An aspartate, the only acidic residue of the binding site, sits in a loop of our target, an iron-binding CDGSH-type zinc finger domain protein from Patiria miniata. Facing it is a minibinder of 63 residues. All structures and outcomes here are computed predictions, untested by experiment.

Target sequence: MAVSDQAKERLCPAVSQYGPANVRDLEPGKKMKWCTCGLSKTQPWCDGAHKGTGFKSLKWIVPEKPQSVYSICMCKHTQNPPFCDATHTNLPAAVEQTQTSCPGRSDHHMRACPKLCTKCGWVPDF

Starting binder: GPFNKYENLSIEELKEKMEEYKPFLEKYGLAKQYENLKKEVKIQPESAIPLFINMLETALERQ

Backbone model:
């Protein structure tokens, strides 16, 4: 009966912003590293904050004829990374509910989640 | 890319192009994103254009 419940171990990122970063005038061919965890201090790009979380940055090479503006995901839940796909428009209530109902909620304040809770995306406020 | 010609659309022109390309986006797995984009046009229209262009390029890659 339990046939399709093998989708486990998915890491839930923090939402850094509910809406994209509009990045202009990127250099053709430049290697960009998109923050996947939501913790970078240089959003939307990686600054190494993912270390120790299980997340890895995502490499993206700027096209040779780039758009003048790219909408880069800041909510970290896009299904077309690193680009915003408007997923953020449906997230705020869902994220709140997920974090409120997190089975590991008691661990959030016991240092079990030093950088973030990867089950719900909660970021320590201490 | 081939859709950069749309970078300077007005919001009304964007809405027209969104209707024109709706079947294309839906065919290539972007139906949910299309519905979300309609919300983005209302909330933050200046980011909707680059987002639309990226969706078109993604659909084209999947074709």
């Amino acid at each position: 009966m339990a046939v399709s419940d093998q989708a486990k171990e998915r890491l839930c990122p923090a939402v850094s912003q509910y809406g994209p970063a509009n990045v202009r005038d990127l250099e053709p061919g430049k290697k960009m590293k998109w923050c996947t965890c939501g913790l970078s201090k240089t959003q939307p790009w990686c600054d190494g904050a993912h270390k120790g979380t299980g997340f890895k940055s995502l490499k993206w090479i700027v096209p040779e004829k780039p758009q003048s503006v790219y909408s880069i995901c800041m909510c970290k839940h896009t299904q077309n990374p690193p680009f915003c796909d408007a997923t953020h428009t449906n997230l705020p209530a869902a994220v709140e509910q997920t974090q409120t109902s997190c089975p590991g909620r008691s661990d959030h304040h016991m240092r079990a989640c030093p950088k973030l809770c990867t089950k719900c995306g909660w970021v320590p406020d201490f | 890319g081939p859709f950069n010609k749309y970078e300077n659309l007005s919001i009304e022109e964007l809405k027209e192009k969104m209707e024109e390309y709706k079947p294309f986006l839906e065919k290539y797995g972007l139906a949910k994103q299309y519905e979300n984009l309609k919300k983005e046009v209302k909330i933050q229209p200046e980011s909707a254009i680059p987002l639309f262009i990226n969706m078109l390029e993604t659909a084209l890659e999947r074709q």

That aspartate, the target's Asp85, meets binder helices 2 and 3. Helix 2 also reaches the target's Ala86 to Asn90, helix 3 crosses its strand at Val69 to Ser71, and the binder's N-terminal loop follows its Lys65 to Ser68. Each candidate is made from the baseline, the best design so far, and replaces it only by ranking higher.

## Candidate 1

Problem: The binder's Glu7 touches target Gln67 and hydrogen-bonds to Ser68, while its Glu40, in helix 2, bonds to target His88. What do Glu7→Ser and Glu40→Ser do?

Solution: The candidate ranks lower and has no reliable placement on the target. Serine may be too short to reach these partners.

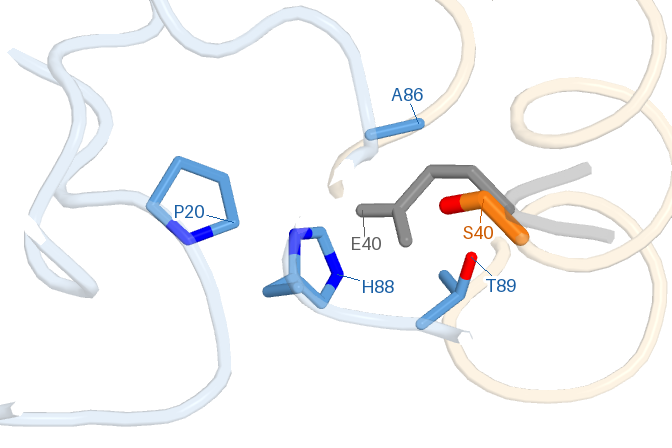
Glu40→Ser is shown with the old side chain gray, the new one orange, and target Pro20, Ala86, His88 and Thr89 blue. Dashes in these pictures mark polar contacts in a single prediction; the discussion ignores those that don't recur across predictions.

## Candidate 2

Problem: What if Glu40→Leu alone puts a hydrocarbon side chain opposite target His88?

Solution: The ranking is about level, so the baseline stays. Leu40 rests on target Ala86, and binder Gln44 takes up bonding to His88. Binder Asn36 and Ile43 also gain contacts, while Gln33 and Met55 lose interactions with target Asp85. Gains and losses seem to cancel.

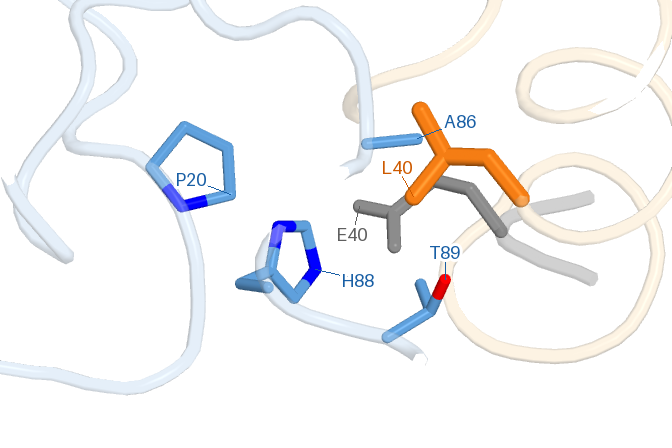
Glu40→Leu appears beside target Ala86, His88 and Thr89.

## Candidate 3

Problem: Binder Pro50, in helix 3, lies against the target's Val69 to Ser71. How does Pro50→Met fare alongside Glu7→Val, which replaces the partner of target Ser68?

Solution: It ranks lower, with docking uncertain. Valine's side chain cannot hydrogen-bond and methionine may crowd the strand; either could be responsible.

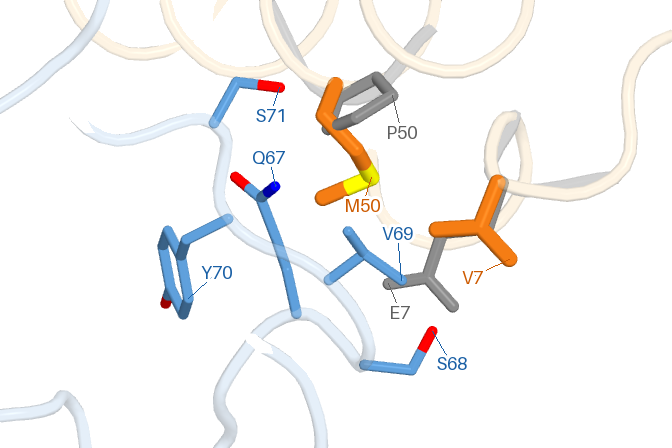
Pro50→Met and Glu7→Val are overlaid on the baseline's pose near target Gln67 to Ser71.

## Candidate 4

Problem: Suppose Glu40→Lys reverses the charge facing target His88. What follows?

Solution: This ranks far lower, and no convincing complex emerges. Since leucine is tolerated, the likely trouble is lysine's positive charge or length, more than the missing glutamate.

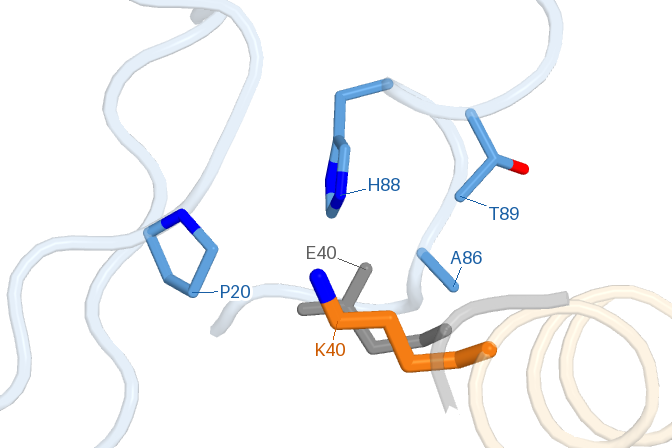
Glu40→Lys is drawn with target Pro20, His88 and Thr89.

## Candidate 5

Problem: Binder Asn36, in helix 2, touches target Ala86 and bonds to Asn90; binder Leu51, in helix 3, covers target Cys84 to Ala86. What comes of Asn36→Ser with Leu51→Val?

Solution: The pair ranks higher and becomes the baseline. Ser36 keeps only Ala86, Val51 keeps Cys84 and Asp85, and binder Gln33 loses its bond to Asp85. Smaller side chains may let the helices settle better, but the contacts do not explain the gain.

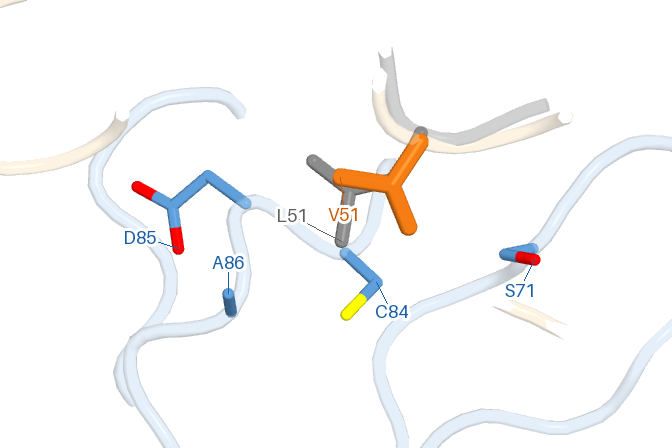
Leu51→Val faces target Ser71, Cys84, Asp85 and Ala86.

## Candidate 6

Problem: Binder Ser36 touches target Ala86. Binder Ser47, in helix 3, meets target Pro20 and bonds to Asn22 and Ser71. Where do Ser36→Arg and Ser47→Gly lead?

Solution: They rank lower. Arg36 adds a bond to target Thr87, but Gly47 retains only its backbone bond to Ser71, and binder Asn54 loses its bond to target Gln67. Glycine's lost contacts and flexibility may outweigh what arginine adds.

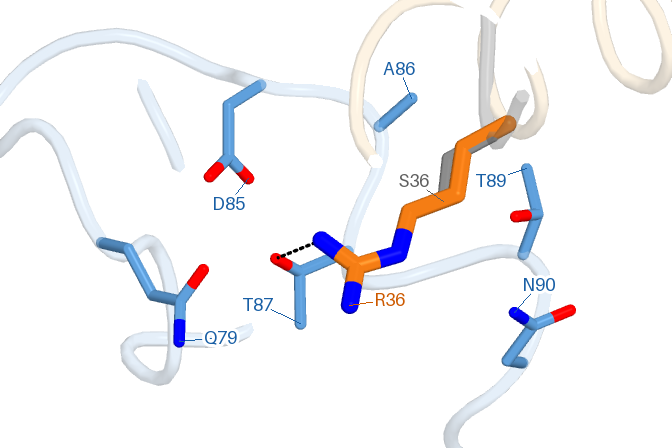
Ser36→Arg is shown near target Ala86, Thr87 and Asn90.

## Candidate 7

Problem: The binder's Asn4 bonds to the backbone of target Pro66, its Glu7 to Ser68 and its Glu40 to His88. What about Asn4→His, Glu7→Pro and Glu40→Lys together?

Solution: The trio ranks far lower, without a dependable pose. Lys40 does similar harm alone, so the loop substitutions cannot be judged.

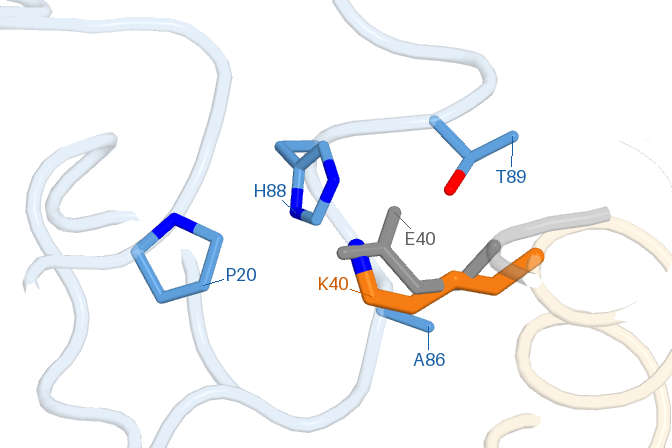
Glu40→Lys appears among target Ala86, His88 and Thr89.

## Candidate 8

Problem: Binder Lys39, in helix 2, lies along target Thr89 and Asn90 and bonds to the latter. How does Lys39→His compare?

Solution: Histidine ranks lower. It still touches Thr89 but loses Asn90, perhaps because a short, rigid ring follows this surface less well than a flexible chain.

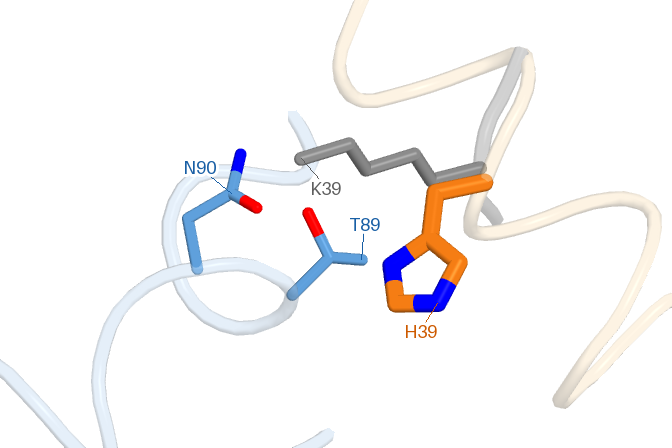
Lys39→His sits beside target Thr89 and Asn90.

## Candidate 9

Problem: Binder Asn54, in helix 3, bonds to target Gln67 and Asn80 and leans on Phe83. What happens when Asn54→Asp joins Ser36→Arg, opposite target Ala86?

Solution: The design ranks far lower and cannot be placed with confidence. Arg36 allows docking in candidate 6, so suspicion falls on Asp54, which trades a hydrogen-bond donor for a negative charge.

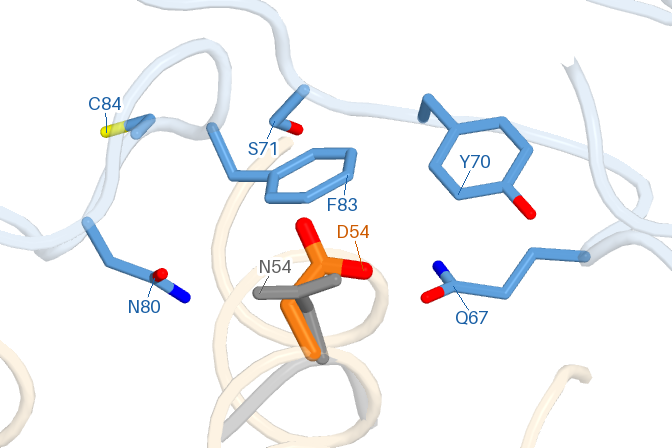
Asn54→Asp is overlaid on the baseline's pose by target Gln67, Asn80 and Phe83.

## Candidate 10

Problem: Binder Ile53, in helix 3, rests against target Gln67. What does Ile53→Phe bring?

Solution: It ranks far lower, with no settled docking. The aromatic ring is probably too bulky for this spot.

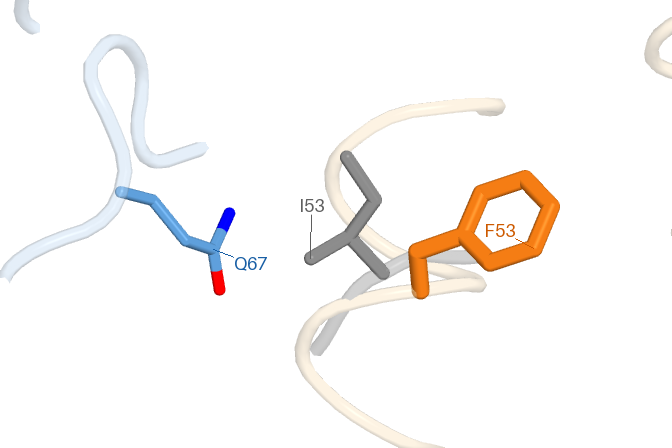
Ile53→Phe is laid onto the baseline's pose beside target Gln67.

## Candidate 11

Problem: Binder Met55, in helix 3, contacts target Asp85. How is Met55→Glu received?

Solution: Glutamate ranks far lower, and the complex becomes uncertain. Replacing a nonpolar chain with a carboxylate beside Asp85 plausibly causes repulsion.

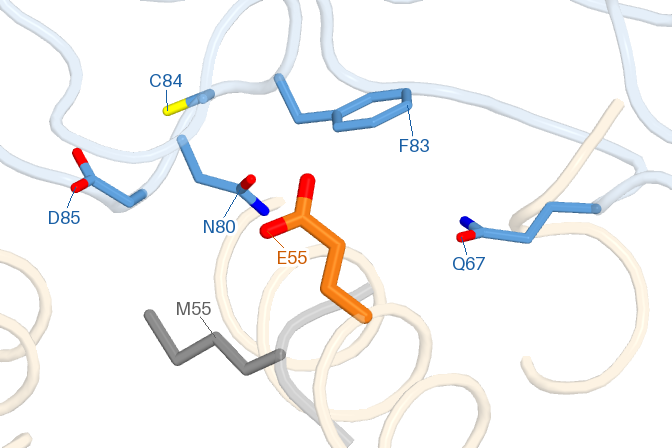
Met55→Glu is superimposed on the baseline's pose near target Phe83, Cys84 and Asp85.

## Candidate 12

Problem: Binder Gly1 bonds backbone to backbone with target Lys65. What if Gly1→Asp accompanies Met55→Asn, a neutral substitution beside target Asp85?

Solution: Together they rank far lower, lacking a trustworthy pose. Position 55 may need nonpolar bulk as well as neutrality, though Asp1 could share the blame.

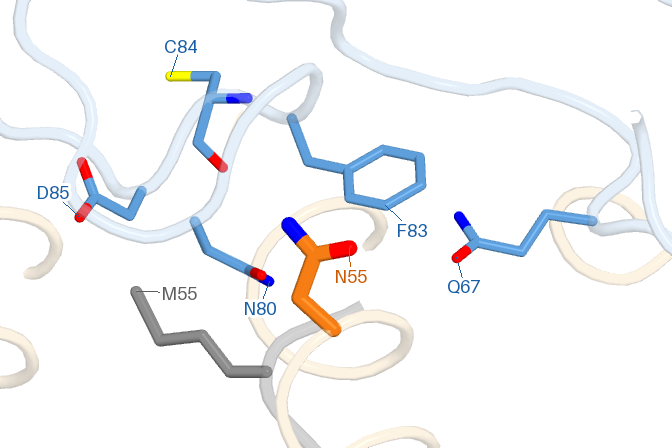
Met55→Asn is overlaid on the baseline's pose with target Asn80, Phe83 and Asp85.

## Candidate 13

Problem: Asn4→Gln lengthens the amide side chain that bonds to target Pro66's backbone. Does the ranking move?

Solution: The candidate ranks lower. Gln4 leaves Pro66 to touch target Gln67 and bond with Ser68. The extra carbon apparently shifts the amide away from a more useful anchor, so more contacts need not mean a better design.

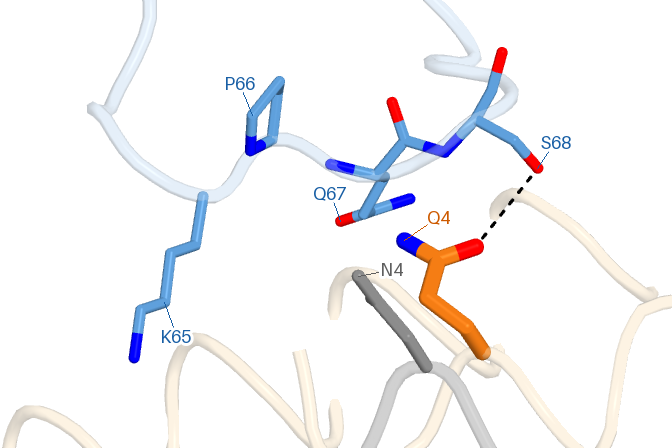
Asn4→Gln lies along target Lys65 to Ser68.

## Candidate 14

Problem: Glu40→Asp shortens the partner of target His88, and Asn54→Asp alters the partner of target Gln67, Asn80 and Phe83. What is the result?

Solution: This pair ranks far lower, with no clear placement. Asp54 is again suspect, although the shorter Asp40 may contribute.

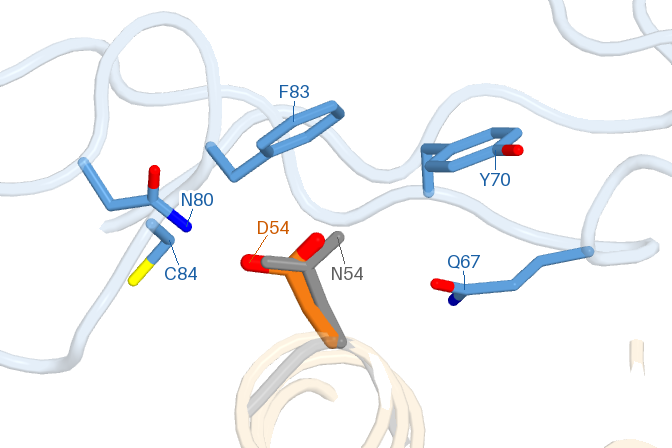
Asn54→Asp is set onto the baseline's pose among target Gln67, Tyr70, Asn80 and Phe83.

## Candidate 15

Problem: The binder's Ser36 touches target Ala86, its Lys39 meets Thr89 and Asn90, and its Glu57, in helix 3, has no lasting partner. How do Ser36→Asn, Lys39→Met and Glu57→Asp fare?

Solution: They rank higher, and all carry forward. Asn36 touches Ala86, Met39 lies against Thr89, and Asp57 grazes target Gln67. Binder Asn54's bond to Gln67 and Met55's contact with Asp85 drop out. Methionine may suit threonine's methyl group, but no single substitution can take the credit.

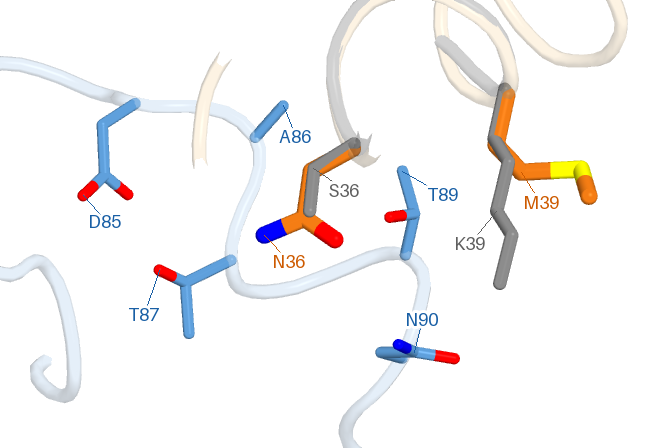
Ser36→Asn and Lys39→Met face target Ala86, Thr89 and Asn90.

## Candidate 16

Problem: Ile53→Val removes one carbon from the side chain against target Gln67. What do you expect?

Solution: Valine ranks higher and joins the baseline. It keeps Gln67, while binder Asn4 gains a bond to target Lys65's backbone and binder Glu7 settles against target Gln67 and Ser68. Less bulk seems to let the loop approach, consistent with phenylalanine's poor showing.

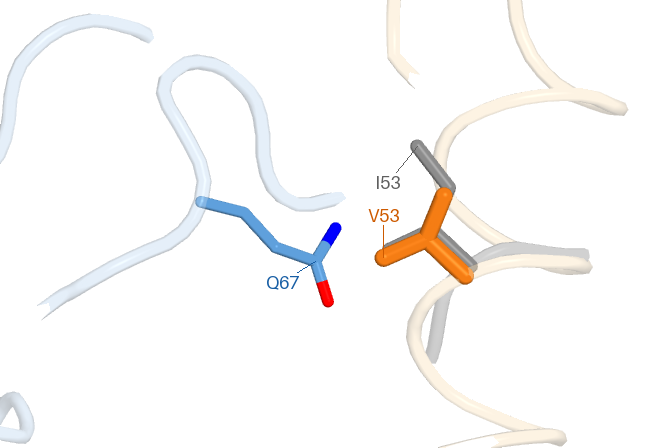
Ile53→Val is shown next to target Gln67.

## Candidate 17

Problem: Binder Asn4 now bonds to the backbone of target Lys65 and Pro66 and touches Gln67; binder Met39 meets target Thr89. What do Asn4→Asp and Met39→Lys produce?

Solution: The result ranks far lower. Lys39 keeps Thr89 and regains its bond to target Asn90, but Asp4 has no stable contact, and binder Gly1 and Glu7 lose bonds to the target's backbone. Aspartate's side chain cannot donate to backbone carbonyls, which probably loosens the loop.

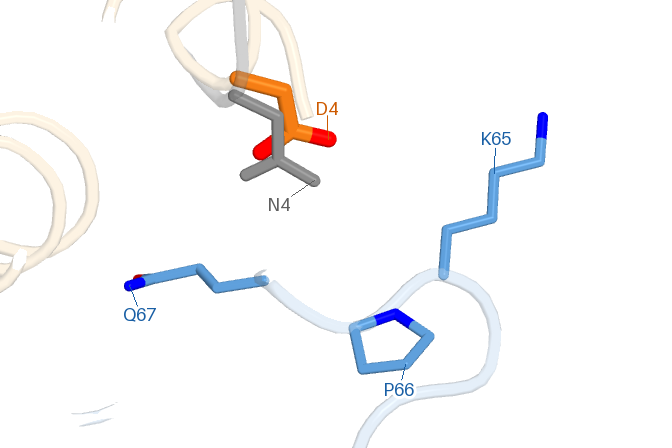
Asn4→Asp appears with target Lys65, Pro66 and Gln67.

## Candidate 18

Problem: Consider Asn4→Glu, opposite target Lys65 to Gln67, with Asn54→Asp, opposite target Gln67, Asn80 and Phe83. Where does this land?

Solution: It ranks far lower, and docking is unresolved. Both positions lose an amide donor, a plausible cause, though their effects cannot be separated.

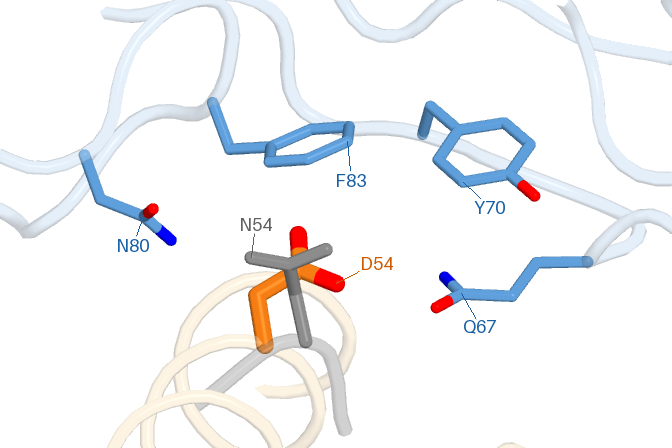
Asn54→Asp is drawn with target Gln67, Tyr70, Asn80 and Phe83.

## Candidate 19

Problem: The binder's Gln33, in helix 2, touches target Asp85, its loop residue Gln44 brushes Gly19 and Pro20, and its Val51 meets Cys84 and Asp85. What of Gln33→Lys, Gln44→Leu and Val51→Met?

Solution: The combination ranks far lower, with no credible pose. Lysine might be expected to attract Asp85, while methionine may overfill valine's place; the cause remains open.

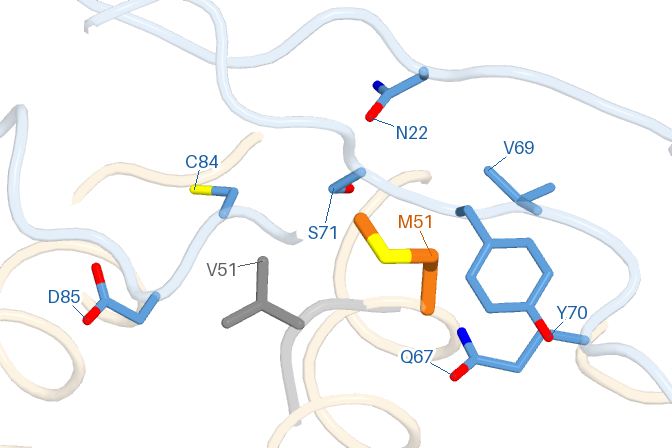
Val51→Met is overlaid on the baseline's pose near target Ser71, Cys84 and Asp85.

## What the target wants

Candidate 16 is the best overall, ranking far higher than the start, with a confidently predicted interface. It carries Lys39→Met, Leu51→Val, Ile53→Val and Glu57→Asp, while position 36 has returned to asparagine.

Final binder: GPFNKYENLSIEELKEKMEEYKPFLEKYGLAKQYENLKMEVKIQPESAIPVFVNMLDTALERQ

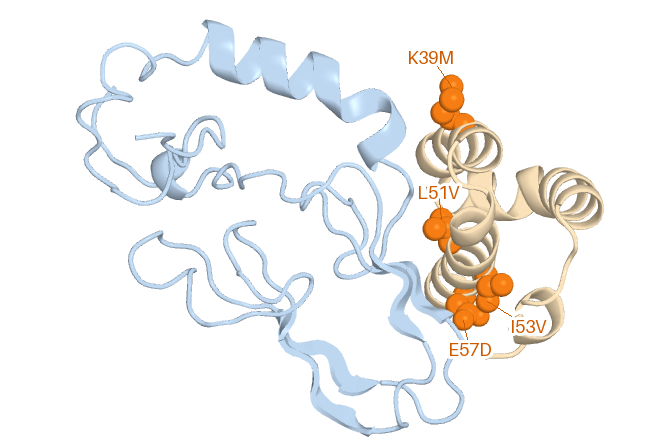
The final complex shows the target in pale blue and the binder in pale orange, with side chains that differ from the start as orange spheres.

In the binder's N-terminal loop, the predictions favor well-placed hydrogen bonds: Gly1 and the short amide of Asn4 to the target's backbone at Lys65 and Pro66, and Glu7 to target Ser68 and Val69.

In helix 3 they favor compact side chains, most clearly Val53 against target Gln67, and probably Ser47, Pro50 and Val51 too. Binder Asn54 and Thr58 offer neutral polar groups to target Asn80, and nonpolar Met55 touches target Asp85 again in the final model.

In helix 2, the preferred design sets Asn36 by target Ala86 and Asn90, flexible Met39 on target Thr89, and Glu40 at target His88, where leucine does about as well.

The predictions disfavor a binder with lysine at 40, histidine at 39, glutamine at 4, phenylalanine at 53 or glutamate at 55. Acids at 4 and 54 also look best avoided, though that evidence comes only from combined substitutions.